The target is an LTD domain-containing protein: MSLNLIRVKNGSTPNEEYVSLRAKSDLNLKGYAIVDRTFDDNEQVSNEFRHIYVFPSWDVKEGDYVRLYTGKSKGNKTLETETGTIFHVFFWQSDECVWNDNGNDRASLISYKFLKMVNVPAIEKK

The starting binder is a nanobody: ELQLVESGGGLVQAGGSLTVSCAASGSTSSIDIMGWSRQAPGKERELVAEINVIGVASYADTVKGRFTISRDNAKNTLYLQMNSLKPEDTAMYYCAATLYDNTKNHQYDYWGQGTQVTVSG

The predicted pose of the binder on its target:
Amino acid sequence: MSLNLIRVKNGSTPNEEYVSLRAKSDLNLKGYAIVDRTFDDNEQVSNEFRHIYVFPSWDVKEGDYVRLYTGKSKGNKTLETETGTIFHVFFWQSDECVWNDNGNDRASLISYKFLKMVNVPAIEKK
Amino acid sequence: ELQLVESGGGLVQAGGSLTVSCAASGSTSSIDIMGWSRQAPGKERELVAEINVIGVASYADTVKGRFTISRDNAKNTLYLQMNSLKPEDTAMYYCAATLYDNTKNHQYDYWGQGTQVTVSG
């Protein structure tokens, strides 16, 4: 896969949790999303997506790291360490945690293709 | 491998201040989260403070307002400034770190050997 899902660091506050990924080739993040799915009472993954983060258009290079924090920030950014390692950092901009603390969540990386859009008209005034 | 070495522990009177440090060496290029945990005799290890690569810090409720975590990424050094120390802060203080590219599902992947902080009075 071009974008590899590594792990979720969980925590008790939005600023303490994040999803880690790594680019396996040069690519743009548009067309990828992170979703959470939980287990139902039969230990099957739920058919409901509770949260979704859709990555913006953002170029990354092979070997770069991608990190999605749950919490708030002033903006997405690219960081370079003193040793030249590149991180692309994104924020869900949430006041609340996405990942539950009891271990019955599953993080999934999905790809999507945008097929069609239509405009949604305003409600007619009376 | 990442290696973590703590220093700066010692004996201090209640109400006093102390700074402990942690020097990281080896595979430092992908250090993600660094933090301090402590363990008193007969107790479970507990998280004291942590700081991530973007500089966001978090603290245990028992130390908020008294302790400050910081990191110097150029020197690969983590600091914990401890003020208004109480006898209950007596513990072995451990530095810990997670690398960005580690696939293991642990909060912290690497641990130091610890530095003793003893608060008397």

The site lies mostly on the target's strands, with basic Arg7, Lys9 and Arg67, aromatic Tyr18, Tyr65, Tyr69 and Phe87, and aliphatic Leu79. Numbering runs sequentially along each chain, without an antibody scheme, and every substitution is in the binder. All structures and effects here are computed predictions rather than measurements.

## Round 1

Q: Do leucine in place of Asp32 and phenylalanine in place of Ile33 together gain affinity?

A: No, predicted affinity falls. In CDR1, Asp32 forms a salt bridge with target Arg67 and a hydrogen bond with target Tyr18, while Ile33 rests against target Lys9. Leucine can make neither polar contact, but the variant has no reliable modelled placement, and neither substitution can be blamed alone.

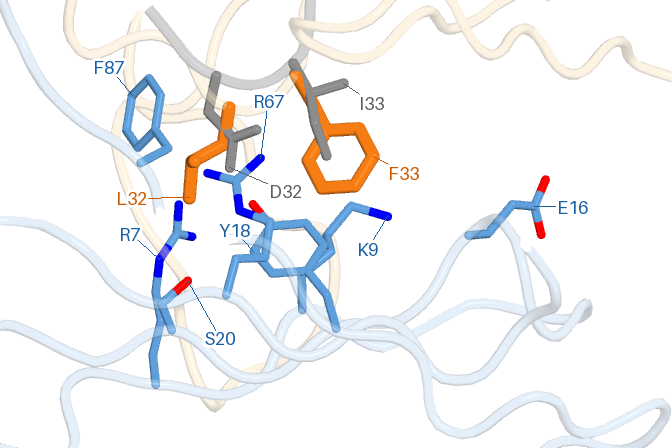
Leucine and phenylalanine (orange) in place of Asp32 and Ile33 (gray), overlaid on the earlier pose, with target Lys9, Tyr18 and Arg67 (blue). Dashes in these pictures mark polar contacts in a single prediction; some don't hold up in repeat predictions, and the text doesn't count them.

## Round 2

Q: Could tryptophan in place of Asp101 boost binding?

A: No, it is expected to reduce binding. This CDR3 aspartate lies against target Tyr65 and hydrogen-bonds to it. The variant cannot be docked with confidence, perhaps because a bulky ring fits poorly where a small polar group sits.

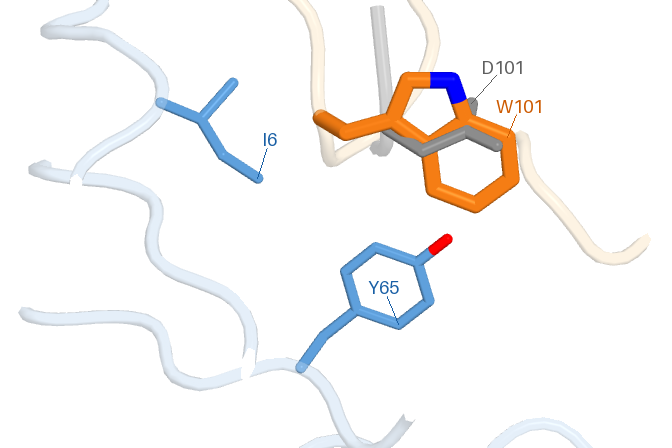
Tryptophan in place of Asp101, overlaid on the earlier pose, with target Ile6 and Tyr65.

## Round 3

Q: Does aspartate in place of Val53 favour or disfavour binding?

A: It disfavours binding in the prediction. Val53, in CDR2, nestles against target Phe87. The variant's position is uncertain, but burying a charge against that nonpolar ring is probably costly.

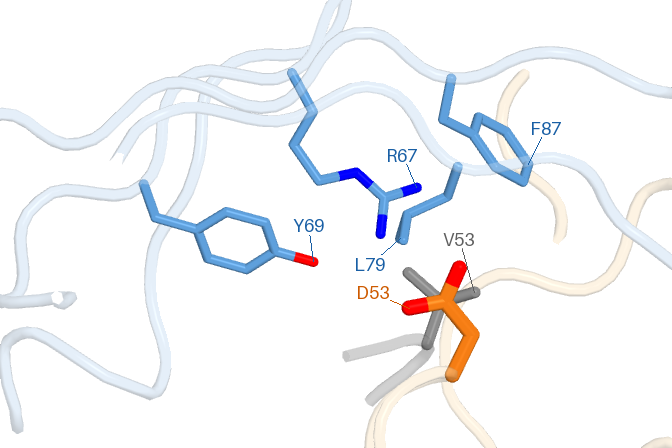
Aspartate in place of Val53, overlaid on the earlier pose, with target Arg67 and Phe87.

## Round 4

Q: With arginine in place of Lys104, does the nanobody bind less or more tightly than the current lead?

A: Less tightly, as modelled. Lys104, in CDR3, only grazes target Arg7, and arginine keeps its charge, yet no dependable complex emerges. The contacts do not explain this loss.

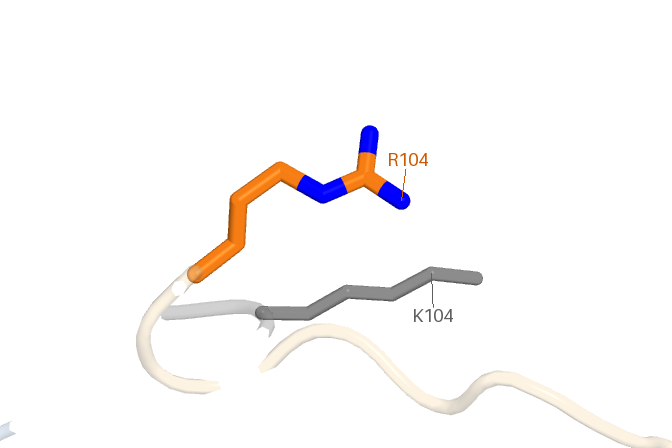
Arginine in place of Lys104, with no target residue close enough to draw.

## Round 5

Q: Which direction does binding move with serine in place of Thr103?

A: Nowhere; predicted binding stays about flat. Both residues merely brush target Ile6 from CDR3, so threonine's extra methyl seems dispensable. The starting design remains the current lead.

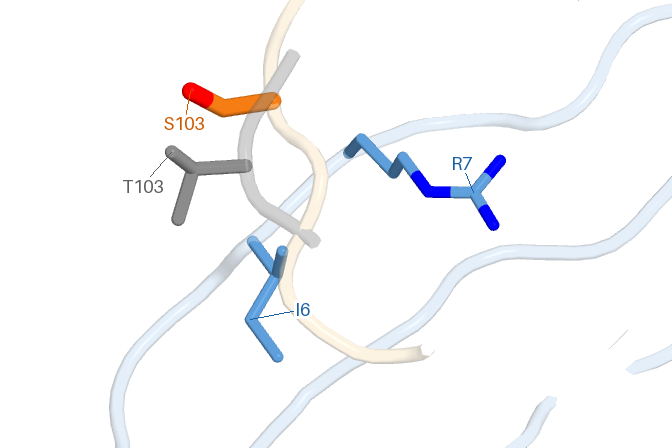
Serine in place of Thr103, with target Ile6 and Arg7.

## Round 6

Q: Is leucine in place of Tyr100 a gain-of-affinity substitution?

A: Yes, computed affinity improves. Both side chains at this CDR3 position pack against target Tyr65 and Phe87. The partners are unchanged, so a better fit for the smaller, nonpolar leucine is only an inference. Leu100 is carried forward.

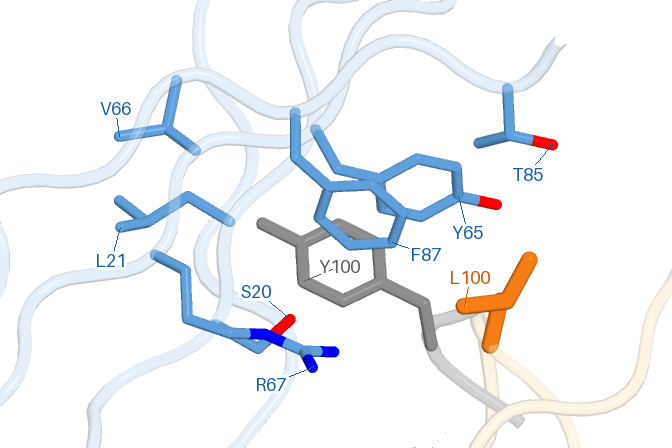
Leucine in place of Tyr100, with target Tyr65 and Phe87.

## Round 7

Q: Could glutamine in place of Asp32 strengthen binding?

A: No, predicted binding drops sharply. In the current lead, Asp32 forms salt bridges with target Arg7 and Arg67 and hydrogen-bonds to target Tyr18. Glutamine yields no trustworthy arrangement. It can hydrogen-bond but is neutral and longer, suggesting that charge, short reach or both matter here.

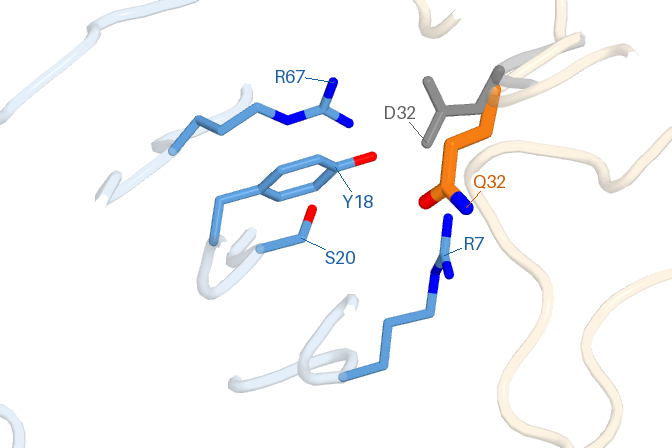
Glutamine in place of Asp32, overlaid on the earlier pose, with target Arg7, Tyr18 and Arg67.

## Round 8

Q: Do leucine in place of Asp32 and valine in place of Asn105 favour or disfavour binding?

A: They strongly disfavour modelled binding. Leucine cannot reproduce Asp32's salt bridges, and valine's side chain cannot replace the hydrogen bond from Asn105, in CDR3, to the backbone of target Val8. The complex is left uncertain. Losing Asp32 is a plausible cause, since every variant lacking it fares worse, though valine may contribute.

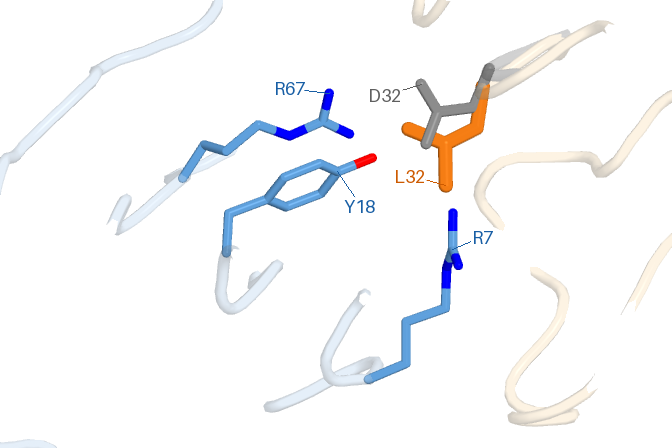
Leucine in place of Asp32, overlaid on the earlier pose, with target Arg7, Tyr18 and Arg67.

## Round 9

Q: Would you expect proline in place of Asn52 to make binding looser or tighter than the current lead's?

A: Much tighter, by prediction. In CDR2, Asn52's hydrogen bond to target Tyr69 gives way to proline packing against target Tyr18. Binder Ile54 stops packing against target Tyr69 but gains packing and a backbone hydrogen bond with target Arg67, and binder Glu50 settles against target Lys9. Proline's rigid ring may hold the loop in a better-fitting shape. Pro52 joins the current lead.

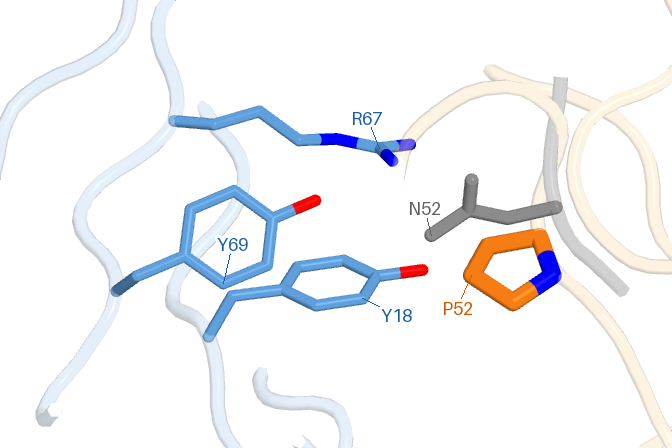
Proline in place of Asn52, with target Tyr18, Arg67 and Tyr69.

## Round 10

Q: Which way does binding move with phenylalanine in place of Ile54 and proline in place of Thr103?

A: Steeply downward, as computed. Ile54 lies against target Arg67, Leu79 and Phe87, with backbone hydrogen bonds to target Arg67 and Tyr69. The variant finds no convincing placement. Phenylalanine might crowd this patch, or proline might distort CDR3; the pair leaves both possibilities open.

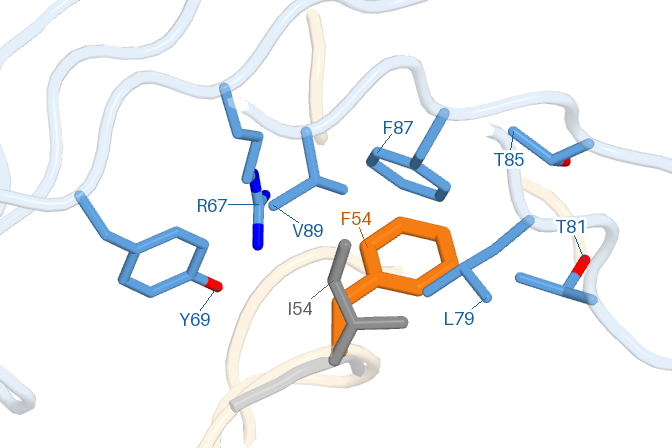
Phenylalanine in place of Ile54, overlaid on the earlier pose, with target Arg67, Leu79 and Phe87.

## Round 11

Q: Do aspartate in place of Ile33 and valine in place of Thr103 raise affinity?

A: No, they lower predicted affinity. Position 33 trades packing against target Lys9 for a hydrogen bond to target Tyr18, and binder Ile54 loses its backbone bond to target Arg67. Val103 only skims target Ile6 and Arg7. The new bond apparently does not repay the losses.

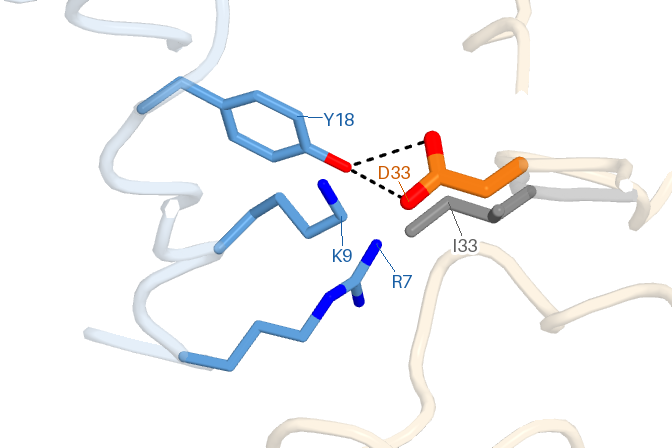
Aspartate in place of Ile33, with target Arg7, Lys9 and Tyr18.

## Round 12

Q: Could valine in place of Ile54 boost binding?

A: No, binding is expected to stay about level. Valine gives up packing against target Arg67 but keeps the backbone hydrogen bonds and the contact with target Leu79 and Phe87, which seem sufficient. The current lead retains Ile54.

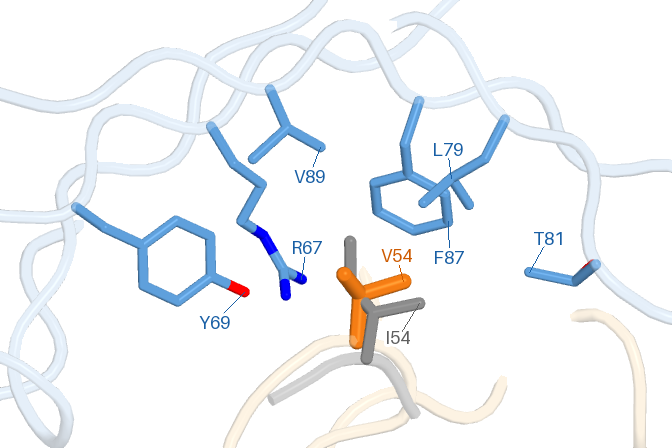
Valine in place of Ile54, with target Arg67, Tyr69, Leu79 and Phe87.

## Round 13

Q: Does histidine in place of Ser29 help or hinder binding?

A: Neither, in the prediction. Either residue leans on target Thr83 from CDR1. Binder framework residue Ala74 loses its backbone hydrogen bond to target Glu82, with no evident net cost. Ser29 stays.

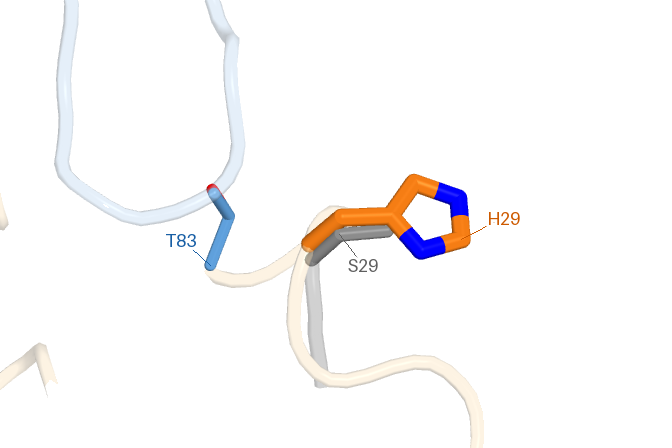
Histidine in place of Ser29, with target Thr83.

## Round 14

Q: With only valine in place of Thr103, is binding weaker or stronger than the current lead's?

A: About equal, as modelled. Threonine grazes target Ile6, and valine adds just a faint touch of target Arg7, so Thr103 stays. This points to Asp33 as the likely source of the loss in round 11.

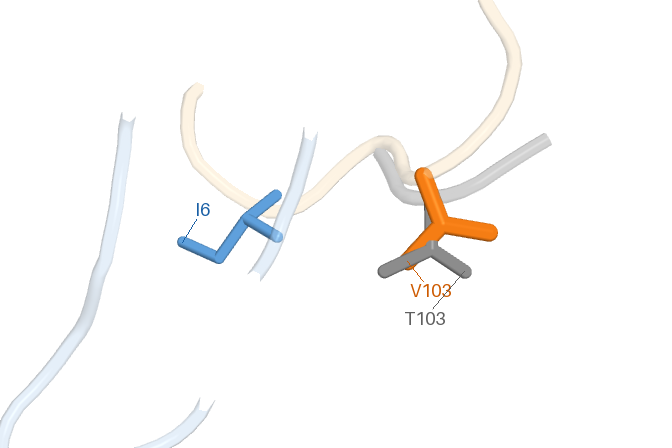
Valine in place of Thr103, with target Ile6.

## Round 15

Q: Where does binding go with valine in place of Thr98 and serine in place of Asn102?

A: Upward, by prediction. In CDR3, position 98 still only brushes target Arg7, and position 102 keeps its backbone hydrogen bond to that arginine. These contacts do not explain the gain, and neither substitution earns separate credit. Both are carried forward.

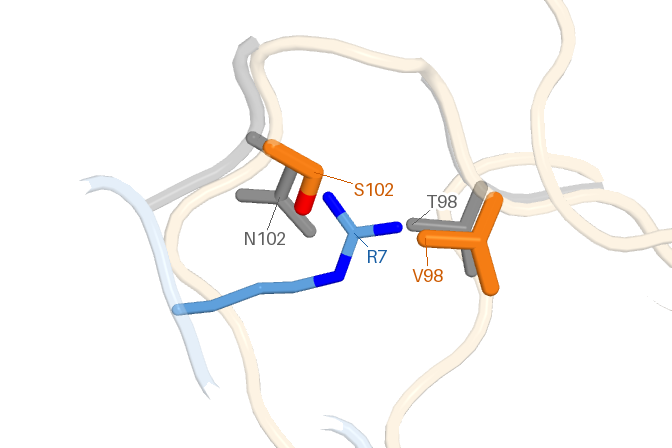
Valine in place of Thr98 and serine in place of Asn102, with target Arg7.

## Round 16

Q: Is tryptophan in place of Asn105 a gain-of-affinity substitution?

A: No, computed affinity is essentially unchanged. In the current lead, Asn105 scarcely reaches target Arg7 and Val8, and tryptophan makes no lasting contact, so there seems little to lose. Asn105 stays.

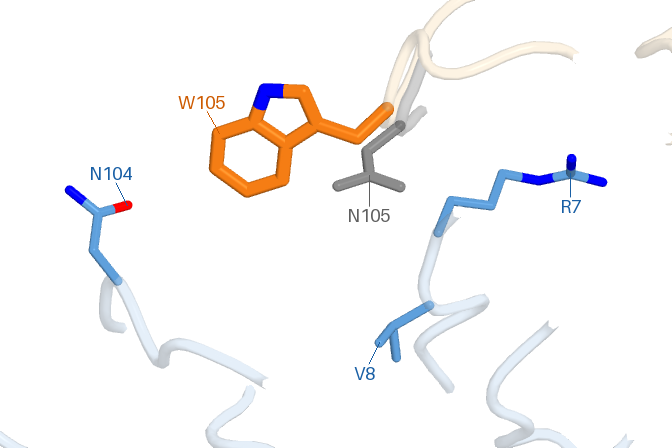
Tryptophan in place of Asn105, with target Arg7, Val8 and Asn104.

## What the predictions favour

The best design comes from round 15 and combines Pro52, Val98, Leu100 and Ser102. Its interface is confidently modelled, and its predicted binding is far better than the start's.

Its sequence is: ELQLVESGGGLVQAGGSLTVSCAASGSTSSIDIMGWSRQAPGKERELVAEIPVIGVASYADTVKGRFTISRDNAKNTLYLQMNSLKPEDTAMYYCAAVLLDSTKNHQYDYWGQGTQVTVSG

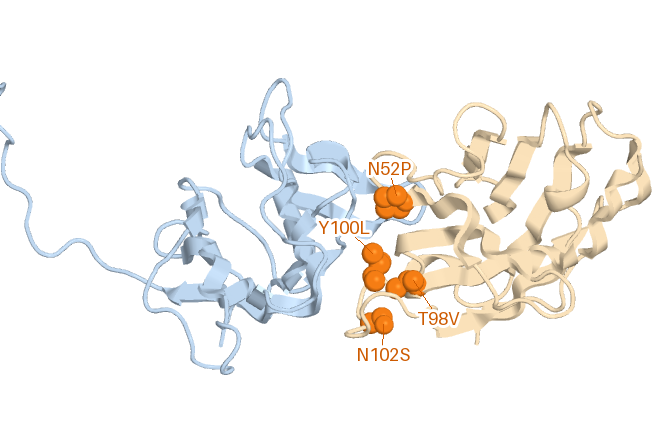
The final complex, with the target pale blue, the binder pale orange and the side chains that differ from the start as orange spheres.

The predictions favour a short acidic side chain at binder position 32, meeting target Arg7, Arg67 and Tyr18. Binder Glu50 and Asp101 add salt bridges to target Lys9 and Arg22, respectively.

Around these charges, they favour modestly sized nonpolar binder residues: Ile33 against target Lys9, Pro52 against target Tyr18, Val53 against target Phe87, isoleucine or valine at 54 against target Leu79 and Phe87, and Leu100 against target Tyr65 and Phe87. Backbone hydrogen bonds link binder position 54 to target Arg67 and Tyr69, and binder positions 99, 100 and 102 to target Arg7. Val98 and Ser102 are favoured as a pair.

In the binder, the predictions argue against replacing Asp32, putting aspartate at 33 or 53, tryptophan at 101 or arginine at 104, and combining Phe54 with Pro103. The single substitutions tried at 29, 103 and 105 make little predicted difference.